Researcher: The target is a bacterial rhodanese domain-containing protein.

Target sequence: MTGDISREELKAKMGRGDEFVLVDALSSEHYGSSHLPGATNLPYEFVDEAESLLPDKDAEIVVYCMNVDCEASTEEARELEGMGYRNVRHYAEGKQDWMRAGLPVEGKRASERSRL

Starting binder: QSLDITAEFIEFLPFAIKKIREKLKRNSELSDEDKIFLIKQEAKFYMFMFRREMRRKRKALKAQ

Structure prediction before any mutation:
Amino acid sequence: MTGDISREELKAKMGRGDEFVLVDALSSEHYGSSHLPGATNLPYEFVDEAESLLPDKDAEIVVYCMNVDCEASTEEARELEGMGYRNVRHYAEGKQDWMRAGLPVEGKRASERSRL
Amino acid sequence: QSLDITAEFIEFLPFAIKKIREKLKRNSELSDEDKIFLIKQEAKFYMFMFRREMRRKRKALKAQ
Repeated sequence: MTGDISREELKAKMGRGDEFVLVDALSSEHYGSSHLPGATNLPYEFVDEAESLLPDKDAEIVVYCMNVDCEASTEEARELEGMGYRNVRHYAEGKQDWMRAGLPVEGKRASERSRL
Repeated sequence: QSLDITAEFIEFLPFAIKKIREKLKRNSELSDEDKIFLIKQEAKFYMFMFRREMRRKRKALKAQ
């Protein structure tokens, strides 16, 4: 079962320095504009190439995209589980929720307080 | 060898458009810029899903 993770749980994991891989399922254009701190980009259209980016199938992985209506992260989490990744979590409310909470992002437009 | 991609796409497109319209309705509070970002992302998602489905069907036909 893919477990959902809340904004507050994800923030706490970052604050503690937990080991996990944060994965942004959005296109490279959206990722480049802004992404959660420390996120790596695996756009859904490239999910079949996950093993090169995510070699450890026992690693805790948190996947997100834009918001609850963005199907990319839901389907990416399912695909990763089907490929044998055993510890996949889904931050369903995604980048929009994070930014609306005033939390920092990285990327070309991070300092511009741009939208998604 | 009778996979008609054009016919498949014409059948698929109204479904994808309907889904995107529903998502826009649920996100009516977004700025126009953010609505366009949502549309771009969702369009890429549905196009990839379509292409993946066509690859699956092609593979199944070759296995017959």

Modeller: All structures and binding effects here are computed, and would need experiments to confirm them.

Researcher: The binder's Asn27, in helix 1, hydrogen-bonds to target Asn67 and Asp69. What does asparagine 27 to arginine do?

Modeller: It is predicted to weaken binding, so the starting binder remains the parent sequence. No reliable pose emerges, but losing those hydrogen bonds may be costly in this setting.

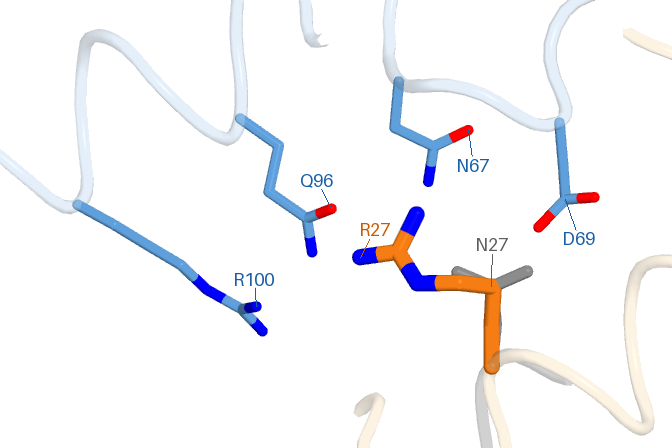
Asparagine 27 (gray) to arginine (orange), overlaid on the parent pose, with target Asn67, Asp69, Gln96 and Arg100 in blue. Here and below, any dashes link polar atoms that lie close in one sampled model; the discussion ignores those that don't recur across predictions.

Researcher: In helix 2, Phe48 rests against target Tyr44 and Glu45. What about phenylalanine 48 to alanine?

Modeller: This is predicted to strengthen binding greatly, and joins the parent sequence. Alanine touches the same residues, while binder Arg52 switches from hydrogen bonding to packing against target Tyr44. The large ring may have crowded this patch.

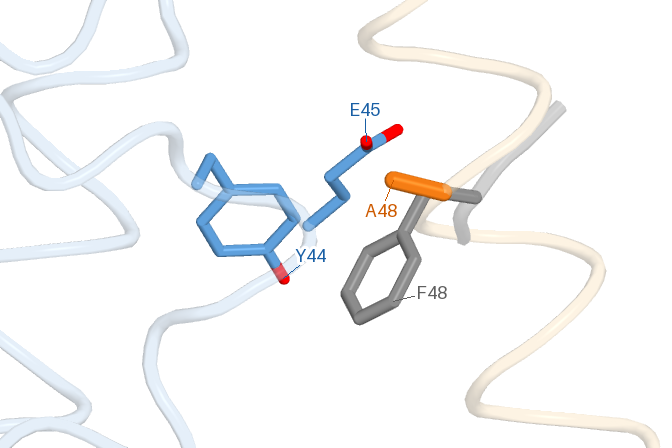
Phenylalanine 48 to alanine, beside target Tyr44 and Glu45.

Researcher: And tyrosine 46 to asparagine? Tyr46 hydrogen-bonds to target Glu71.

Modeller: The replacement is predicted to weaken binding sharply, so tyrosine stays. The variant cannot be placed confidently; asparagine is perhaps too short to reach Glu71.

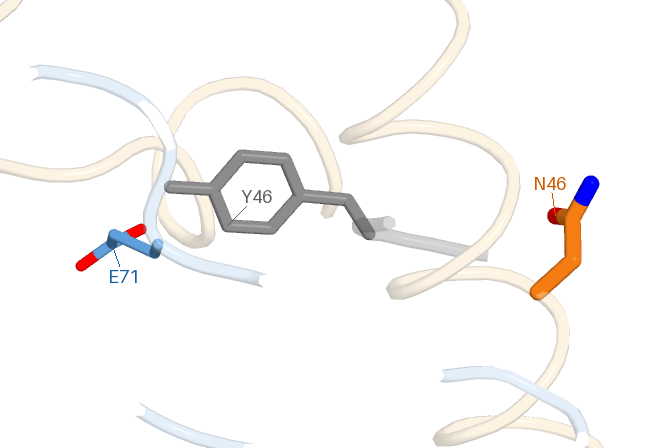
Tyrosine 46 to asparagine, overlaid on the parent pose near target Glu71.

Researcher: Glu42 only grazes target Asp69 and Cys70. How does glutamate 42 to glutamine fare?

Modeller: Predicted binding is essentially unchanged, and Glu42 remains. Glutamine brushes those residues and target Glu71, probably too lightly for the lost charge to matter.

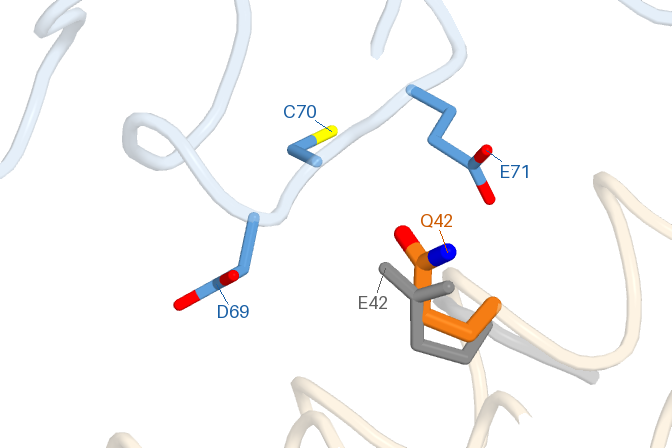
Glutamate 42 to glutamine, near target Asp69, Cys70 and Glu71.

Researcher: One variant combines glutamate 33 to glycine, leucine 38 to phenylalanine, lysine 40 to glutamate and lysine 44 to glutamate. On the target, Glu33 pairs with Arg109 and Arg115, Leu38 touches Met66, Lys40 pairs with Glu29, and Lys44 touches Ser27. What happens?

Modeller: Together they are predicted to strengthen binding, and all four carry forward. In a shifted pose, Glu44 hydrogen-bonds to target His30 and Phe38 meets target Asp69, while Gly33 and Glu40 lack steady partners. Binder Gln41 gains contacts with target Asn67 and Cys70. The new arrangement may outweigh the lost salt bridges, but no single replacement can be credited.

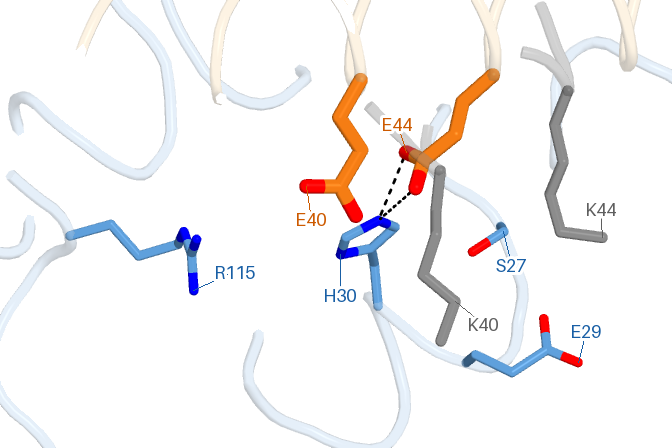
Lysine 44 to glutamate and lysine 40 to glutamate, with target Ser27, Glu29, His30 and Arg115.

Researcher: Arg52 now hydrogen-bonds to target Tyr44 and forms salt bridges with target Asp48 and Glu79. What of arginine 52 to asparagine?

Modeller: It is predicted to weaken binding greatly and is dropped. Asparagine keeps the Tyr44 hydrogen bond, but the salt bridges vanish and the pose moves. This acidic patch seems to need a long, positive side chain.

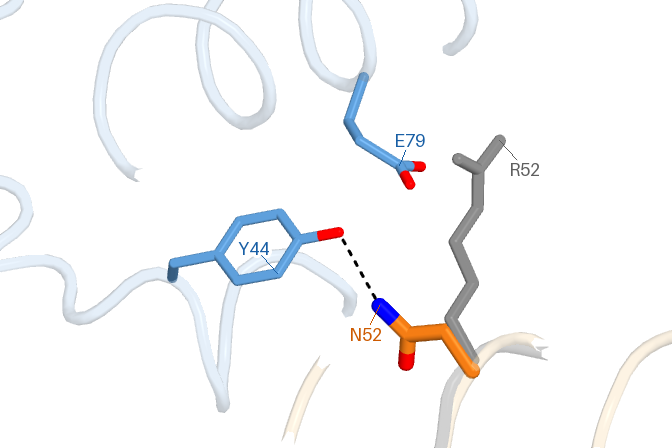
Arginine 52 to asparagine, with the parent overlaid on the new pose near target Tyr44 and Glu79.

Researcher: Glu40 has no steady partner, while Gln41 hydrogen-bonds to target Asn67 and touches Cys70. What about glutamate 40 to tyrosine with glutamine 41 to isoleucine?

Modeller: The pair is predicted to weaken binding severely, so neither is kept. The pose is uncertain. Isoleucine's side chain cannot hydrogen-bond, which may matter, though the tyrosine could also contribute.

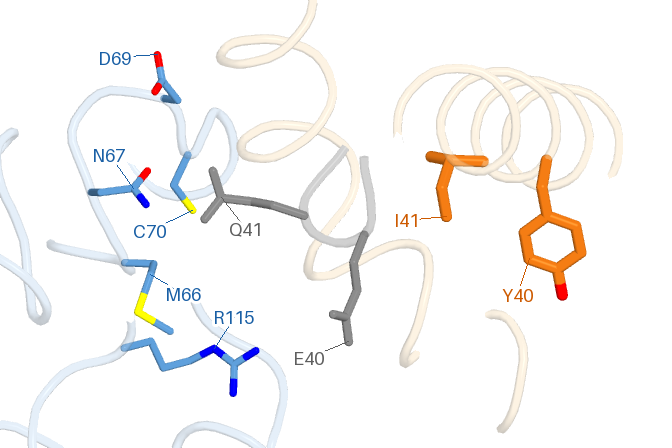
Glutamine 41 to isoleucine and glutamate 40 to tyrosine, overlaid on the parent pose near target Met66, Asn67 and Cys70.

Researcher: Consider phenylalanine 37 to threonine, arginine 52 to histidine, arginine 55 to glutamate and arginine 56 to histidine. On the target, Phe37 skims Met66, Asn67 and Gln96, Arg52 bridges Asp48 and Glu79, Arg55 touches Phe46, and Arg56 pairs with Asp48.

Modeller: This variant is predicted to weaken binding, and the parent sequence stands. The pose shifts, with Thr37 against target His30. His52 holds only target Tyr44, His56 loses contact, and Glu55 sits near the like charge of target Asp48. Removing positive charge from beside an acidic surface is a plausible cause.

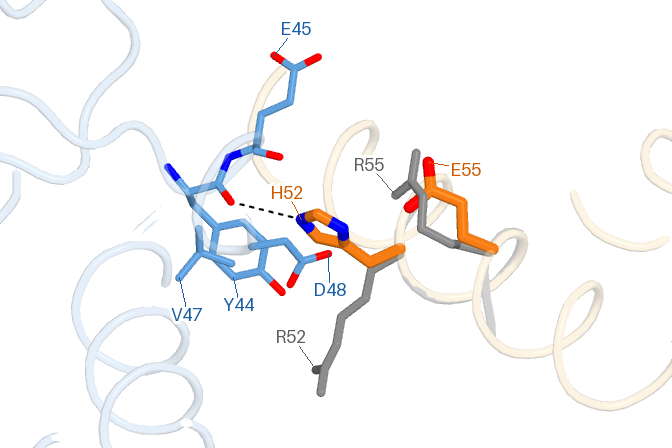
Arginine 52 to histidine and arginine 55 to glutamate, with the parent overlaid on the new pose near target Tyr44, Glu45, Val47 and Asp48.

Researcher: Phe38 lies against target Asp69. What does phenylalanine 38 to leucine do?

Modeller: Restoring leucine is predicted to strengthen binding, so it enters the parent sequence. It also touches Asp69, and binder Lys23 gains a salt bridge there and a hydrogen bond to that residue's backbone. The smaller side chain may give the lysine room to approach.

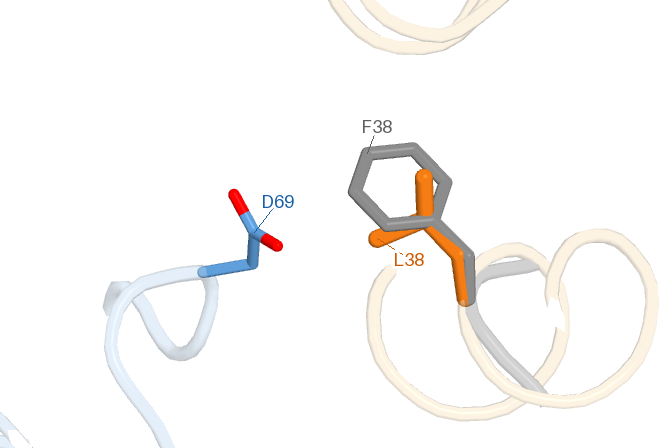
Phenylalanine 38 to leucine, beside target Asp69.

Researcher: Glu40 still lacks a steady partner. And glutamate 40 to lysine?

Modeller: Predicted binding stays about level, so the parent sequence is unchanged. Lysine finds no partner either, which probably explains why reversing the charge matters little.

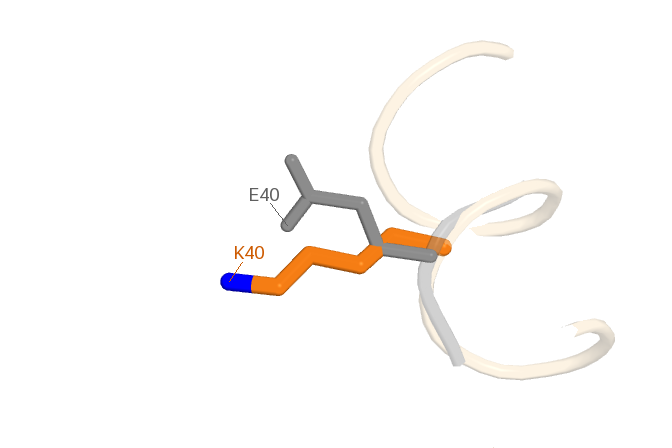
Glutamate 40 to lysine, with no target residue close enough to show.

Researcher: What about asparagine 27 to arginine together with glutamate 40 to lysine? Neither old residue now contacts the target steadily.

Modeller: The combination is predicted to strengthen binding, and both carry forward. Arg27 forms a salt bridge with target Asp69. Lys40 remains unpartnered and was neutral alone, so arginine probably supplies the gain. The same replacement hurt earlier, perhaps because Asn27 then had hydrogen bonds to lose.

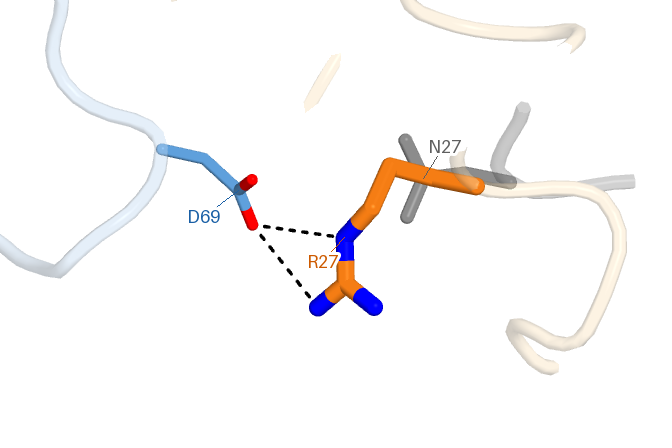
Asparagine 27 to arginine, beside target Asp69.

Researcher: Take arginine 27 to proline, glutamate 42 to arginine, phenylalanine 45 to methionine and arginine 55 to alanine. On the target, Arg27 pairs with Asp69, Glu42 touches Glu71, Phe45 nestles among Tyr44, Glu71, Ala72 and Glu75, and Arg55 meets Phe46 and Glu49.

Modeller: These are predicted to weaken binding greatly, and none is retained. There is no dependable pose. Proline may disturb helix 1, and salt bridges and aromatic packing may be lost, but the effects cannot be separated.

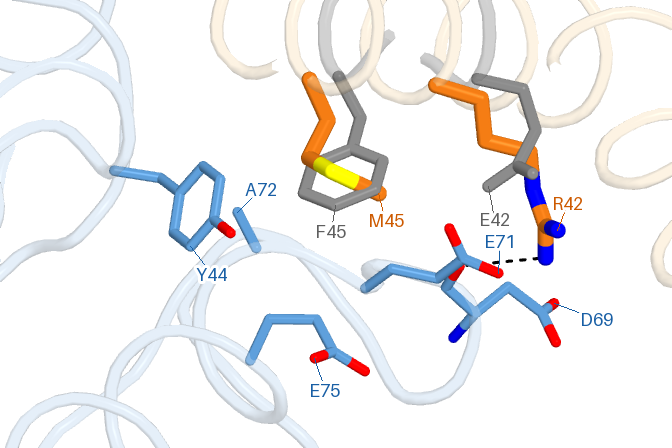
Phenylalanine 45 to methionine and glutamate 42 to arginine, with target Tyr44, Asp69, Glu71, Ala72 and Glu75.

Researcher: Binder Glu44 hydrogen-bonds to target His30. How does glutamate 44 to tyrosine fare?

Modeller: It is predicted to weaken binding sharply, so glutamate stays. Tyrosine makes no lasting contact, binder Phe37 leaves target Met66, and binder Arg55 trades target Glu49 for Glu45. The carboxylate's bond to histidine probably helps seat helix 2.

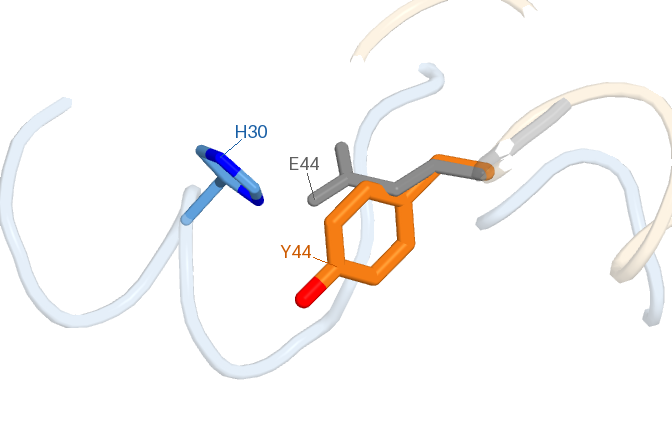
Glutamate 44 to tyrosine, near target His30.

Researcher: Phe37 touches target Met66, and Phe45 sits among target Tyr44, Glu71, Ala72 and Glu75. What of phenylalanine 37 to leucine with phenylalanine 45 to glutamate?

Modeller: The pair is predicted to weaken binding severely and is set aside. No trustworthy pose results. Glutamate at 45 would plausibly be repelled by the target's glutamates, although Leu37 may share the blame.

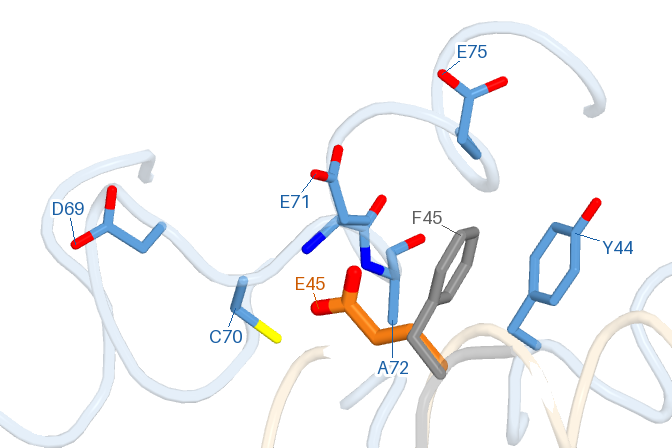
Phenylalanine 45 to glutamate, overlaid on the parent pose near target Tyr44, Glu71, Ala72 and Glu75.

Researcher: And phenylalanine 37 to valine with glutamine 41 to threonine? Phe37 meets target Met66, and Gln41 meets target Asn67 and Cys70.

Modeller: This is predicted to weaken binding, so both parent residues stay. Val37 has no steady contact, and Thr41 keeps Cys70 but loses the hydrogen bond to Asn67. Both may simply be too short.

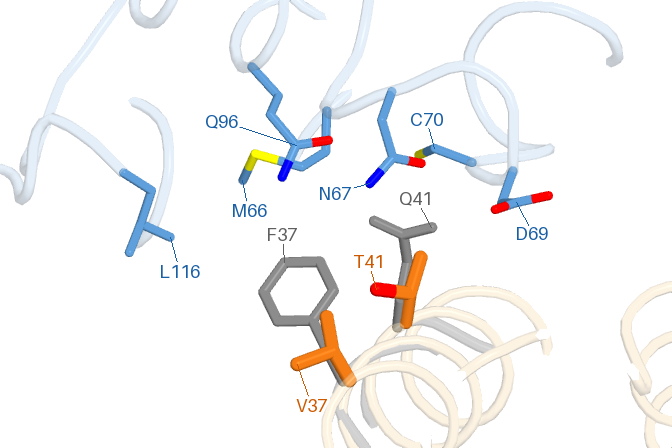
Glutamine 41 to threonine and phenylalanine 37 to valine, near target Met66, Asn67 and Cys70.

Researcher: Arg52 still engages target Tyr44, Glu45, Val47, Asp48 and Glu79. What does arginine 52 to tryptophan do?

Modeller: It is predicted to weaken binding greatly, and arginine remains. The pose is unresolved, but tryptophan, like asparagine and histidine, lacks arginine's flexible reach and dependable positive charge, which this site appears to need.

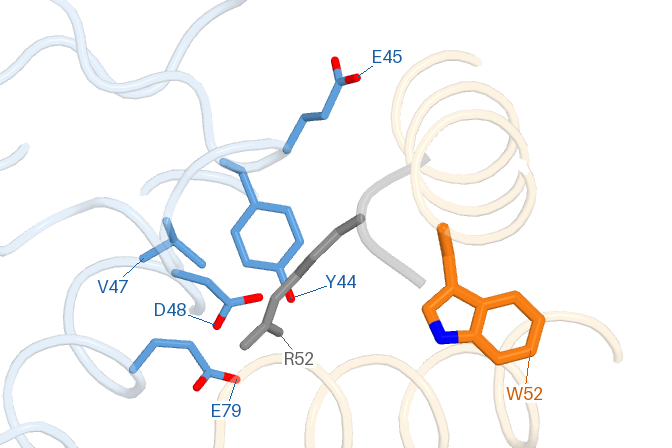
Arginine 52 to tryptophan, overlaid on the parent pose near target Tyr44, Asp48 and Glu79.

Researcher: Which design ranks best overall?

Modeller: The one with Arg27, Gly33, Glu44 and Ala48, predicted to bind far more strongly than the start: QSLDITAEFIEFLPFAIKKIREKLKRRSELSDGDKIFLIKQEAEFYMAMFRREMRRKRKALKAQ

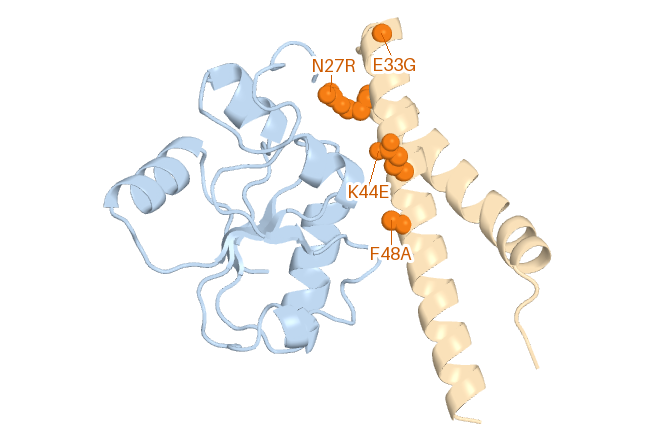
The final complex, with the target pale blue, the binder pale orange and side chains that differ from the start as orange spheres.

Researcher: What does this target want from a binder?

Modeller: The predictions favor long, positive side chains facing its acidic patches: above all Arg52 at target Asp48 and Glu79, supported by Arg55, Arg56 and Lys59 nearby, and Lys23 and Arg27 at target Asp69. They favor hydrogen bonds from Glu44 to target His30 and Gln41 to target Asn67, small alanine at binder position 48, and leucine over phenylalanine at 38. Phe37 and Phe45 supply aromatic packing, though they and Gln41 change only in combined variants. Binder position 40 accepts either charge.

They disfavor removing the binder's Arg52, shortening Tyr46 to asparagine, and placing aromatic rings at 38, 44 or 48. New negative charge at 45 or 55, facing the target's own acids, is probably also best avoided.